The target was a bacterial DUF2750 domain-containing protein.

Target sequence: MKGIENIINMNPEDRYLYFIRKITDFEEVWGLYNEGWATATNEENQQIVLFWPEKQFAVLCAENILSSYEAKAINLTQFMETWLPGMIKDNAFPGIFYIPNGKGIVLEPEQVLIDINQELKQY

Starting minibinder sequence: RPATMRVVERSRSGDVDYVVLVDESDGGEQPLLLEIDRKGIPTLSLTPFDSVEAAREAMRARQ

Every structure and outcome described here was computed, and none comes from a binding measurement.

## Design 1: Y18→P

The starting sequence served as the first template, the best design so far on which each substitution was made. Y18→P, in the binder's third strand, reduced predicted binding. The tyrosine had only grazed target E43, and proline made no lasting contact. Farther away, binder R1 and A3 lost their backbone hydrogen bonds with target W37, while binder T4 gained one with target T39. Proline fits poorly in a strand, so it may have distorted the binder's sheet and shifted this pairing.

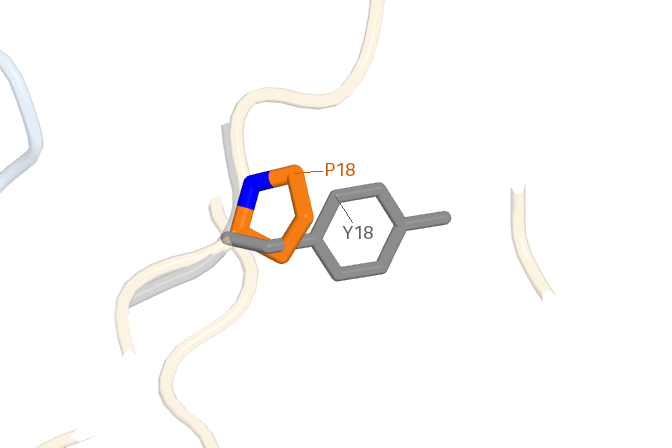
Y18→P, with the old side chain in gray and the new in orange; target residues, blue in close-ups, are too distant to appear here. Only one of the repeated predictions is pictured each time, with dashes for its possible hydrogen bonds; only those that persist from model to model count as bonds in the text.

## Design 2: L44→K

L44→K, in the fifth strand, caused a large predicted loss. Leucine had rested against target G95, Y98, G104 and V106, with its backbone hydrogen-bonded to that of G104. With lysine, the binder could not be placed reliably on the target. The likely cost was burying a charge in a largely nonpolar site.

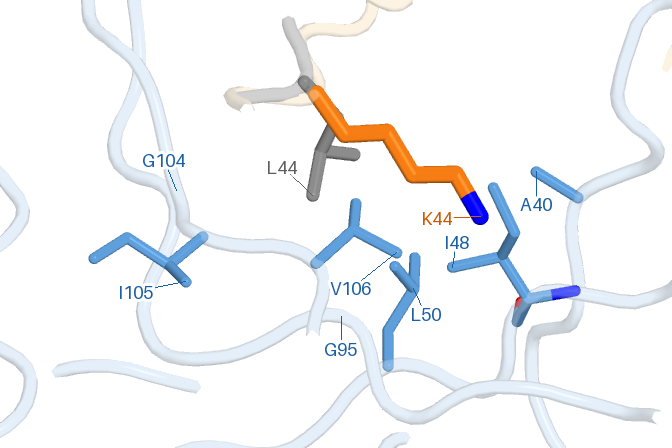
L44→K, overlaid on the template's pose, among target A40, I48, L50, G95 and G104 to V106.

## Design 3: L46→G

Further along the same strand, L46→G gave a much poorer predicted binder. Leucine had lain against target Y98, and the variant had no dependable binding mode. Glycine removes the nonpolar side chain and loosens the backbone, and either effect could have unsettled this strand.

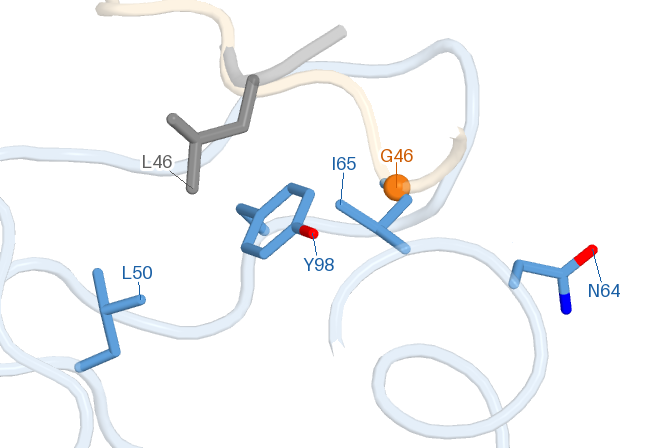
L46→G, overlaid on the template's pose, with target L50, N64, I65 and Y98.

## Design 4: L44→Y

The modelled interface improved with L44→Y, and this design became the template. Tyrosine kept leucine's contacts with target G95, Y98 and G104, including the backbone pairing with G104. It gave up target V106 in this model, but reached L50 and I105 and formed a hydrogen bond to the backbone of G95.

Tyrosine offers a broad ring with a polar tip, which probably suited a nonpolar site with a backbone group available for bonding. Other contacts also shifted: binder T4 bonded to target Q47 and binder M5 and D23 met target L66, while binder L34 and I36 drew away from target A40 and I48, respectively.

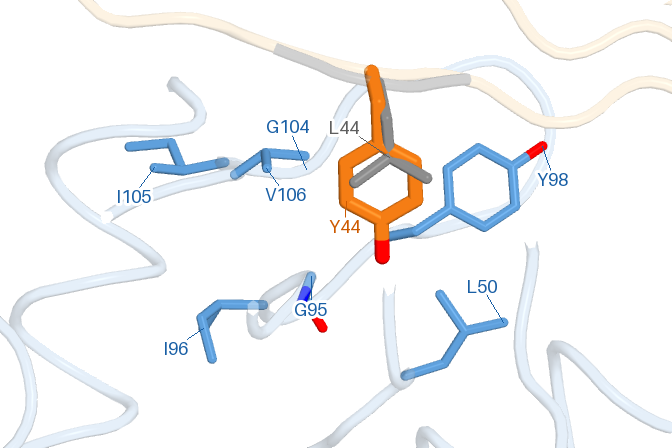
L44→Y with target L50, G95, I96, Y98 and G104 to V106.

## Design 5: R38→A

R38→A, in a loop of the new template, was computed to be strongly unfavorable. Arginine had only brushed target N42, and alanine had no persistent partner, so the contacts do not explain the size of the loss. One possibility is that the positive charge had complemented the acidic target loop containing E43 and E44.

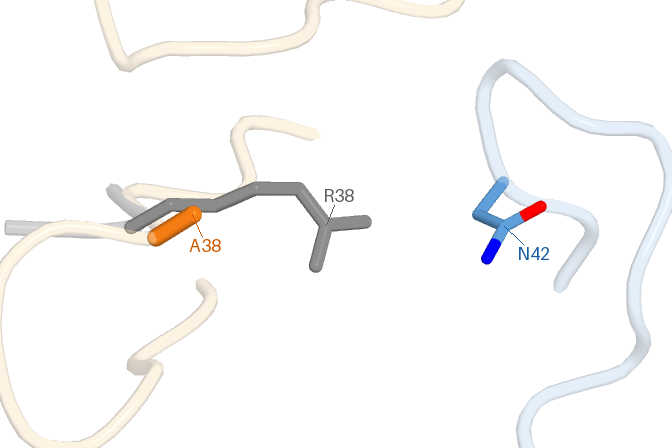
R38→A beside target N42.

## Design 6: I41→Y

Predicted binding was essentially unchanged by I41→Y, and the template kept its isoleucine. Both side chains at this loop position leaned on target E13 and I105. The site apparently had room for a ring, but the added bulk found no new partner.

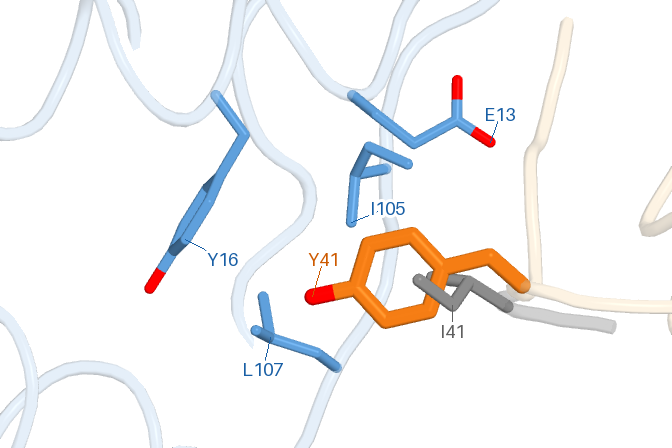
I41→Y with target E13, Y16, I105 and L107.

## Design 7: Y44→I

With Y44→I, the modelled interface deteriorated sharply. Isoleucine preserved the backbone pairing with target G104 and touched I48 and V106, but lost target L50, G95, Y98 and I105, along with the hydrogen bond to G95. The contacts that binder T4, M5 and D23 had gained with tyrosine also disappeared. Nonpolar character alone was evidently not enough, as the shorter isoleucine, branched close to the backbone, lacks both tyrosine's reach and its hydroxyl.

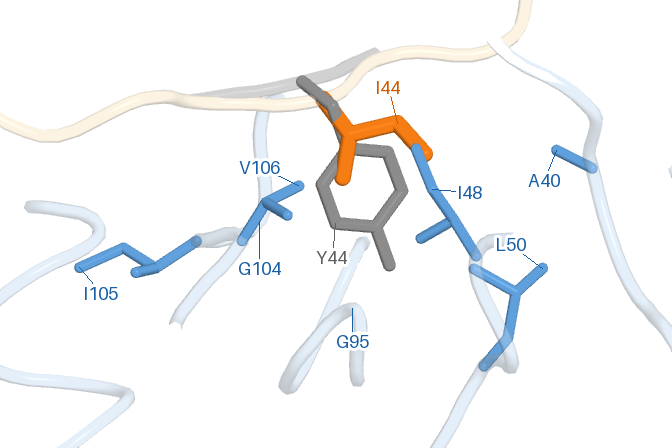
Y44→I with target A40, I48, L50, G95 and G104 to V106.

## Design 8: P48→Y

A large predicted loss followed P48→Y in the fifth strand. Proline had sat against target I65, whereas the tyrosine variant yielded no trustworthy complex. The large ring may have crowded the target around I65, or the binder may have depended on proline's restricted backbone.

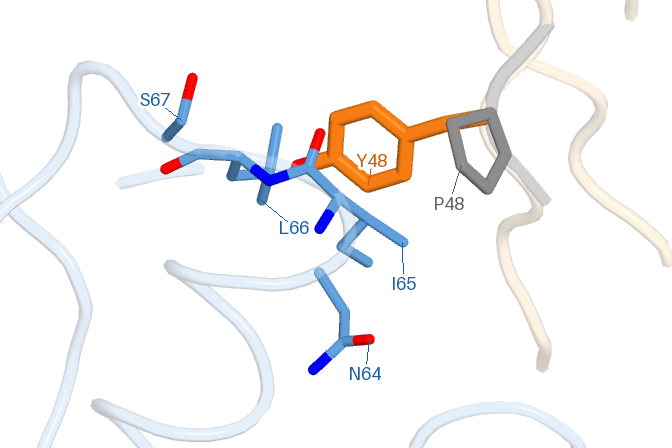
P48→Y, overlaid on the template's pose, near target N64, I65, L66 and S67.

## Design 9: T43→Y

T43→Y, also in the fifth strand, greatly reduced predicted binding. Tyrosine retained threonine's contacts with target P12 and K103, added E13 and I105, and hydrogen-bonded to E13. Elsewhere, binder R1 lost a hydrogen bond to the backbone of target E35. These changes hardly account for so large a loss, though a bulky neighbor might have strained the fit of binder Y44. A residue can touch more of the target and still make a poorer predicted binder.

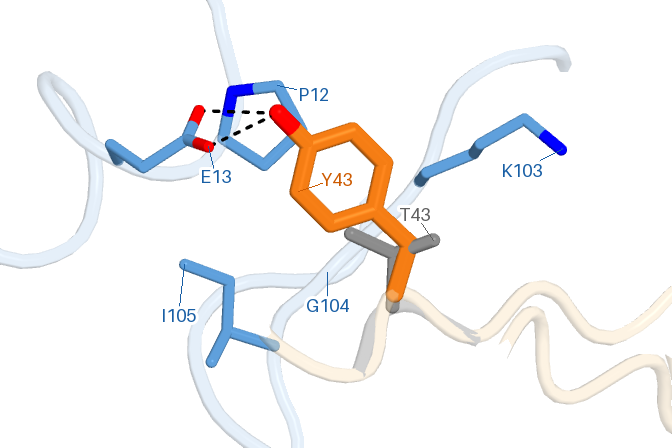
T43→Y with target P12, E13, K103, G104 and I105.

## Design 10: L32→H

In the fourth strand, L32→H was computed to be highly unfavorable. Leucine had made only glancing contact with target I65 and L66, yet histidine left the binder's placement uncertain. The leucine may have supported the binder's own fold or sheltered a nonpolar edge of the interface, roles that a polar ring would fill less well.

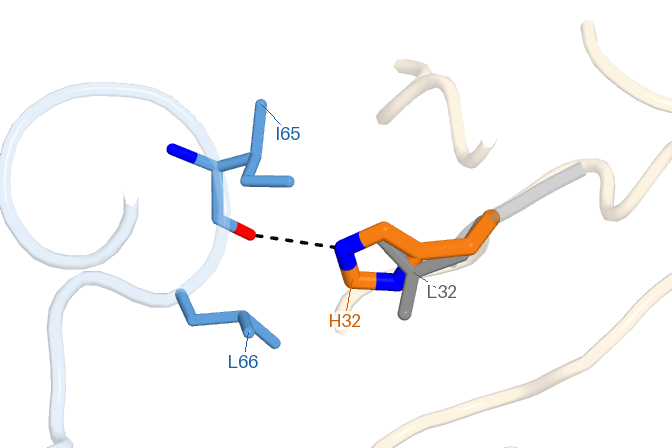
L32→H near target I65 and L66.

## Design 11: L21→M

L21→M, in the third strand, produced a far poorer predicted binder. Both residues touched target A40, so the visible differences lay elsewhere. Binder T4, M5 and V19 lost their respective contacts with target Q47, L66 and E43, while binder L34 and I36 regained target A40 and I48. The longer, more flexible methionine perhaps changed how the sheet sat on the target, despite its similar chemistry.

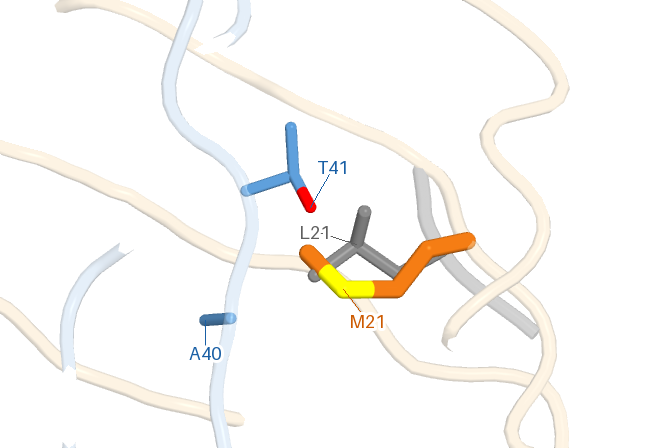
L21→M beside target A40 and T41.

## Design 12: D37→F

The modelled interface deteriorated markedly with D37→F in the fourth strand. Aspartate had formed a salt bridge with target K103, and phenylalanine could only lie against that lysine. Binder T43 gained contact with target G104 and I105, but binder R1, A3 and T4 lost interactions with target E35, G36 and Q47. The added nonpolar surface seems to have been a poor exchange for a complementary charge.

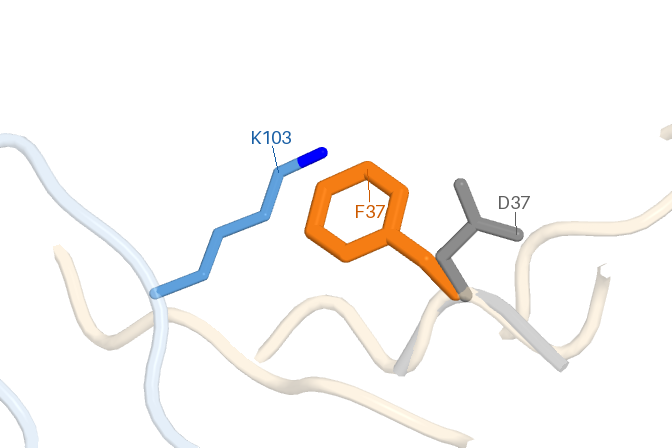
D37→F beside target K103.

## Design 13: M5→Y

M5→Y, in the loop after the first strand, brought a steep predicted loss. Methionine had contacted target T39 and L66 while its backbone paired with T39. No reliable arrangement emerged for the variant, so the cause could only be inferred. Tyrosine's hydroxyl-tipped ring may have been too long or too polar for the space near target L66.

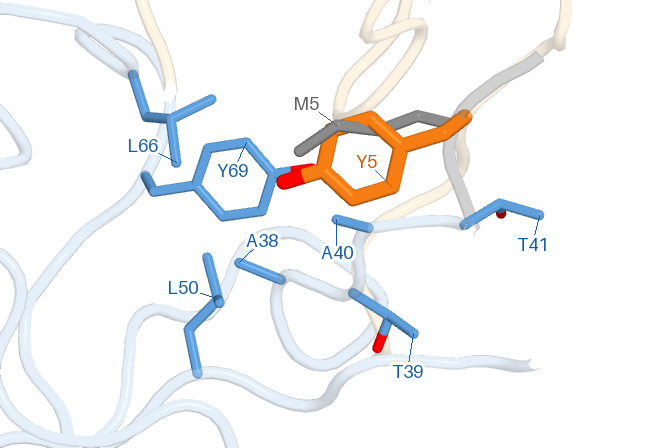
M5→Y, overlaid on the template's pose, with target A38 to T41, L50, L66 and Y69.

## Design 14: L46→P

Predicted binding was severely reduced by L46→P. In this template, the leucine's backbone formed a hydrogen bond to target Y98, and with proline the binder found no convincing position. Proline lacks an amide hydrogen and disrupts strand geometry. Together with the glycine result, this suggested that the position needed a residue that supports a regular strand.

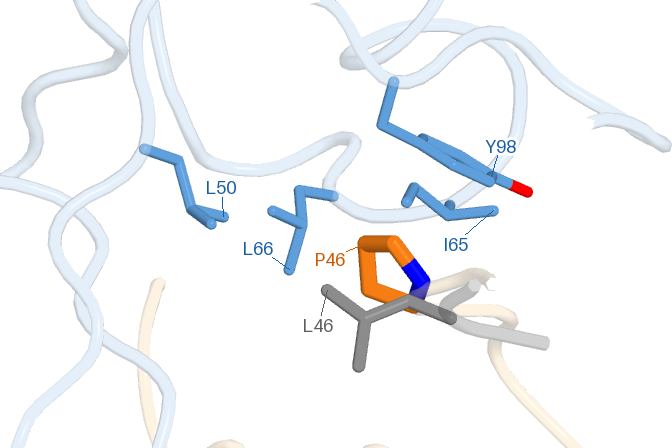
L46→P, overlaid on the template's pose, with target L50, I65, L66 and Y98.

## Design 15: A3→N

A3→N, in the first strand, gave a predicted gain and joined Y44 in the template. Alanine had touched target G36 and Y69 and paired with the backbone of W37. Asparagine kept all of this and added side-chain hydrogen bonds to target Y69 and the backbone of N34. Its own backbone also paired with target T39.

An asparagine amide can both donate and accept hydrogen bonds. Here it probably tied the strand to nearby polar groups and so steadied the pairing between the chains.

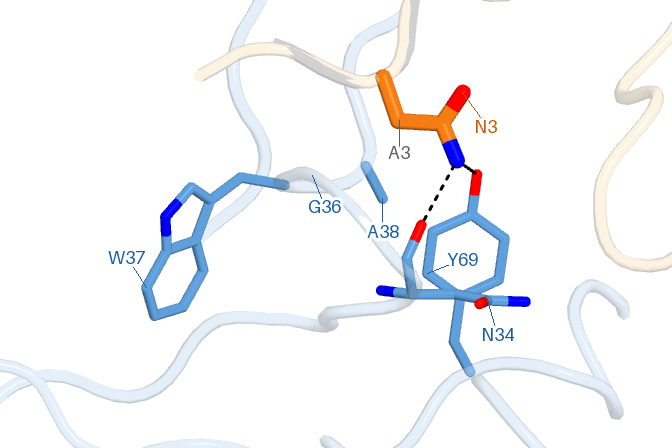
A3→N with target N34, G36, W37, A38 and Y69.

## Design 16: I36→V

I36→V, in the fourth strand, left predicted binding about the same and was not carried forward. Isoleucine had rested on target N42, while the smaller valine only skimmed I48. Binder L34 took up contact with target N42, and binder R12 formed a salt bridge with target E44. These gains may have offset the loss of binder M5's hydrogen bond to target T41 and binder R38's salt bridge with target E43.

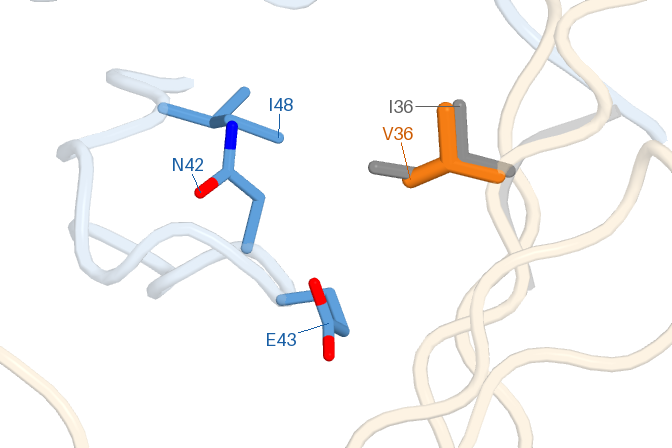
I36→V with target N42, E43 and I48.

## Design 17: M5→F

M5→F was computed to be roughly neutral, so the template retained methionine. Phenylalanine kept the contacts with target T39, A40 and L66 and the backbone pairing with T39, adding A38 but losing the hydrogen bond to T41. Binder R10 and R12 gained polar interactions with target N42 and E44. Since a ring could fit, the hydroxyl became the likelier cause of tyrosine's earlier loss, although that substitution was made on a different template.

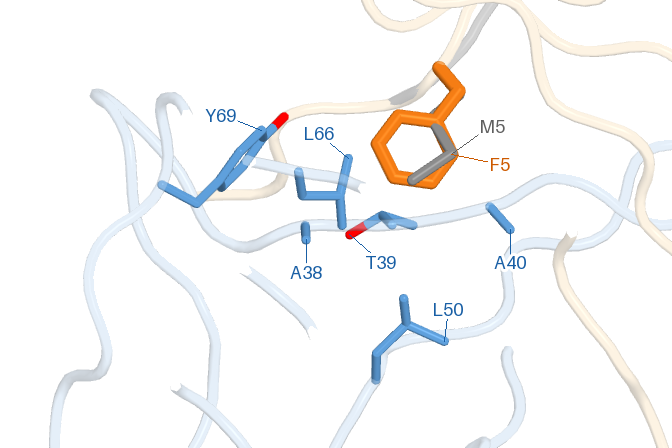
M5→F with target A38, T39, A40, L50, L66 and Y69.

## Design 18: M5→N

At the same position, M5→N made a poorer predicted binder. Asparagine still touched target A40 and formed hydrogen bonds with T39 and T41, but lost target L66 and the backbone pairing with T39. Binder N3 rearranged its contacts, and binder P2 and T4 lost interactions with target T39 and Q47. The new polar bonds apparently could not replace a nonpolar side chain long enough to reach L66, which methionine and phenylalanine both supplied.

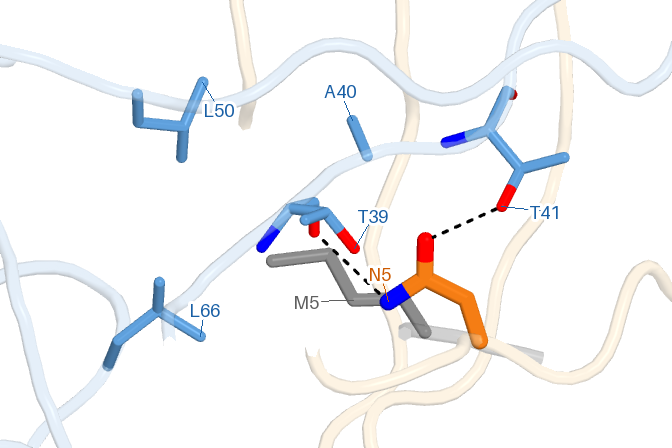
M5→N with target T39, A40, T41, L50 and L66.

## Design 19: L34→E

L34→E, in the fourth strand, led to a large predicted loss. Leucine had been in only light contact with target T41, N42 and I48, and the glutamate variant could not be positioned with any certainty. A charge here may have been partly buried near target I48 or repelled by the target's acidic loop.

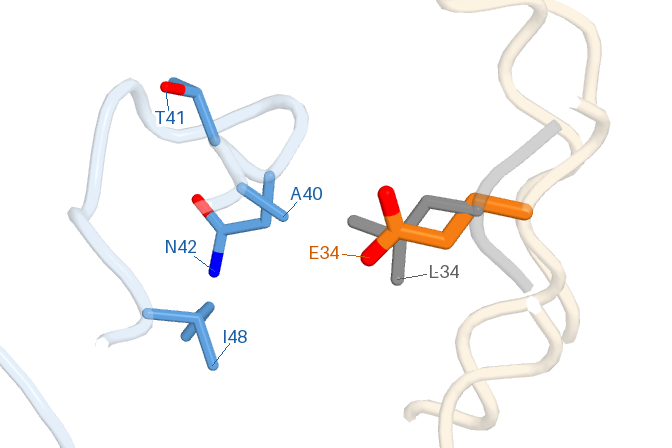
L34→E with target A40, T41, N42 and I48.

## What the predictions favored

The best design overall was design 15, which carried L44→Y and A3→N. It was a far better predicted binder than the starting sequence, and its interface was modelled with confidence.

Final sequence: RPNTMRVVERSRSGDVDYVVLVDESDGGEQPLLLEIDRKGIPTYSLTPFDSVEAAREAMRARQ

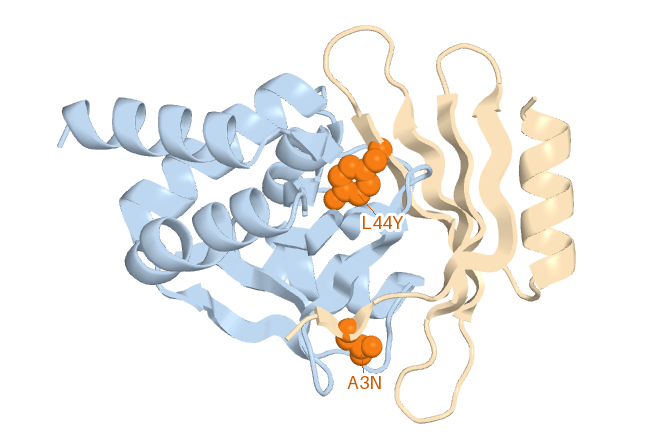
The final complex, with the target in pale blue, the binder in pale orange and the substituted side chains, N3 and Y44, as orange spheres.

The predictions favored a binder that paired its backbone with two stretches of the target, W37 to T39 and G104 to V106. Along the first, they preferred asparagine to alanine at binder position 3, where it bonded to target N34 and Y69. Position 5 did best with a sizeable nonpolar side chain, methionine or phenylalanine, reaching target L66. Along the second, they favored tyrosine at binder position 44, with its ring among target L50, Y98 and I105 and its hydroxyl bonded to G95.

Around these anchors, the predictions favored keeping the binder's leucines at 21, 32, 34 and 46 and its compact T43 and P48. They also favored complementary charges, with binder D37 near target K103 and binder R38 near target E43. Valine at 36 and tyrosine at 41 were tolerated without benefit.

The changes to avoid, by these predictions, were proline or glycine in place of the strand residues tested, charged or polar groups at 32 and 34, lysine or isoleucine at 44, polar ends at 5, and bulky rings at 37, 43 and 48. Even methionine for leucine at 21 was computed to be costly, and sparse contact with the target did not mean that a residue could be changed freely.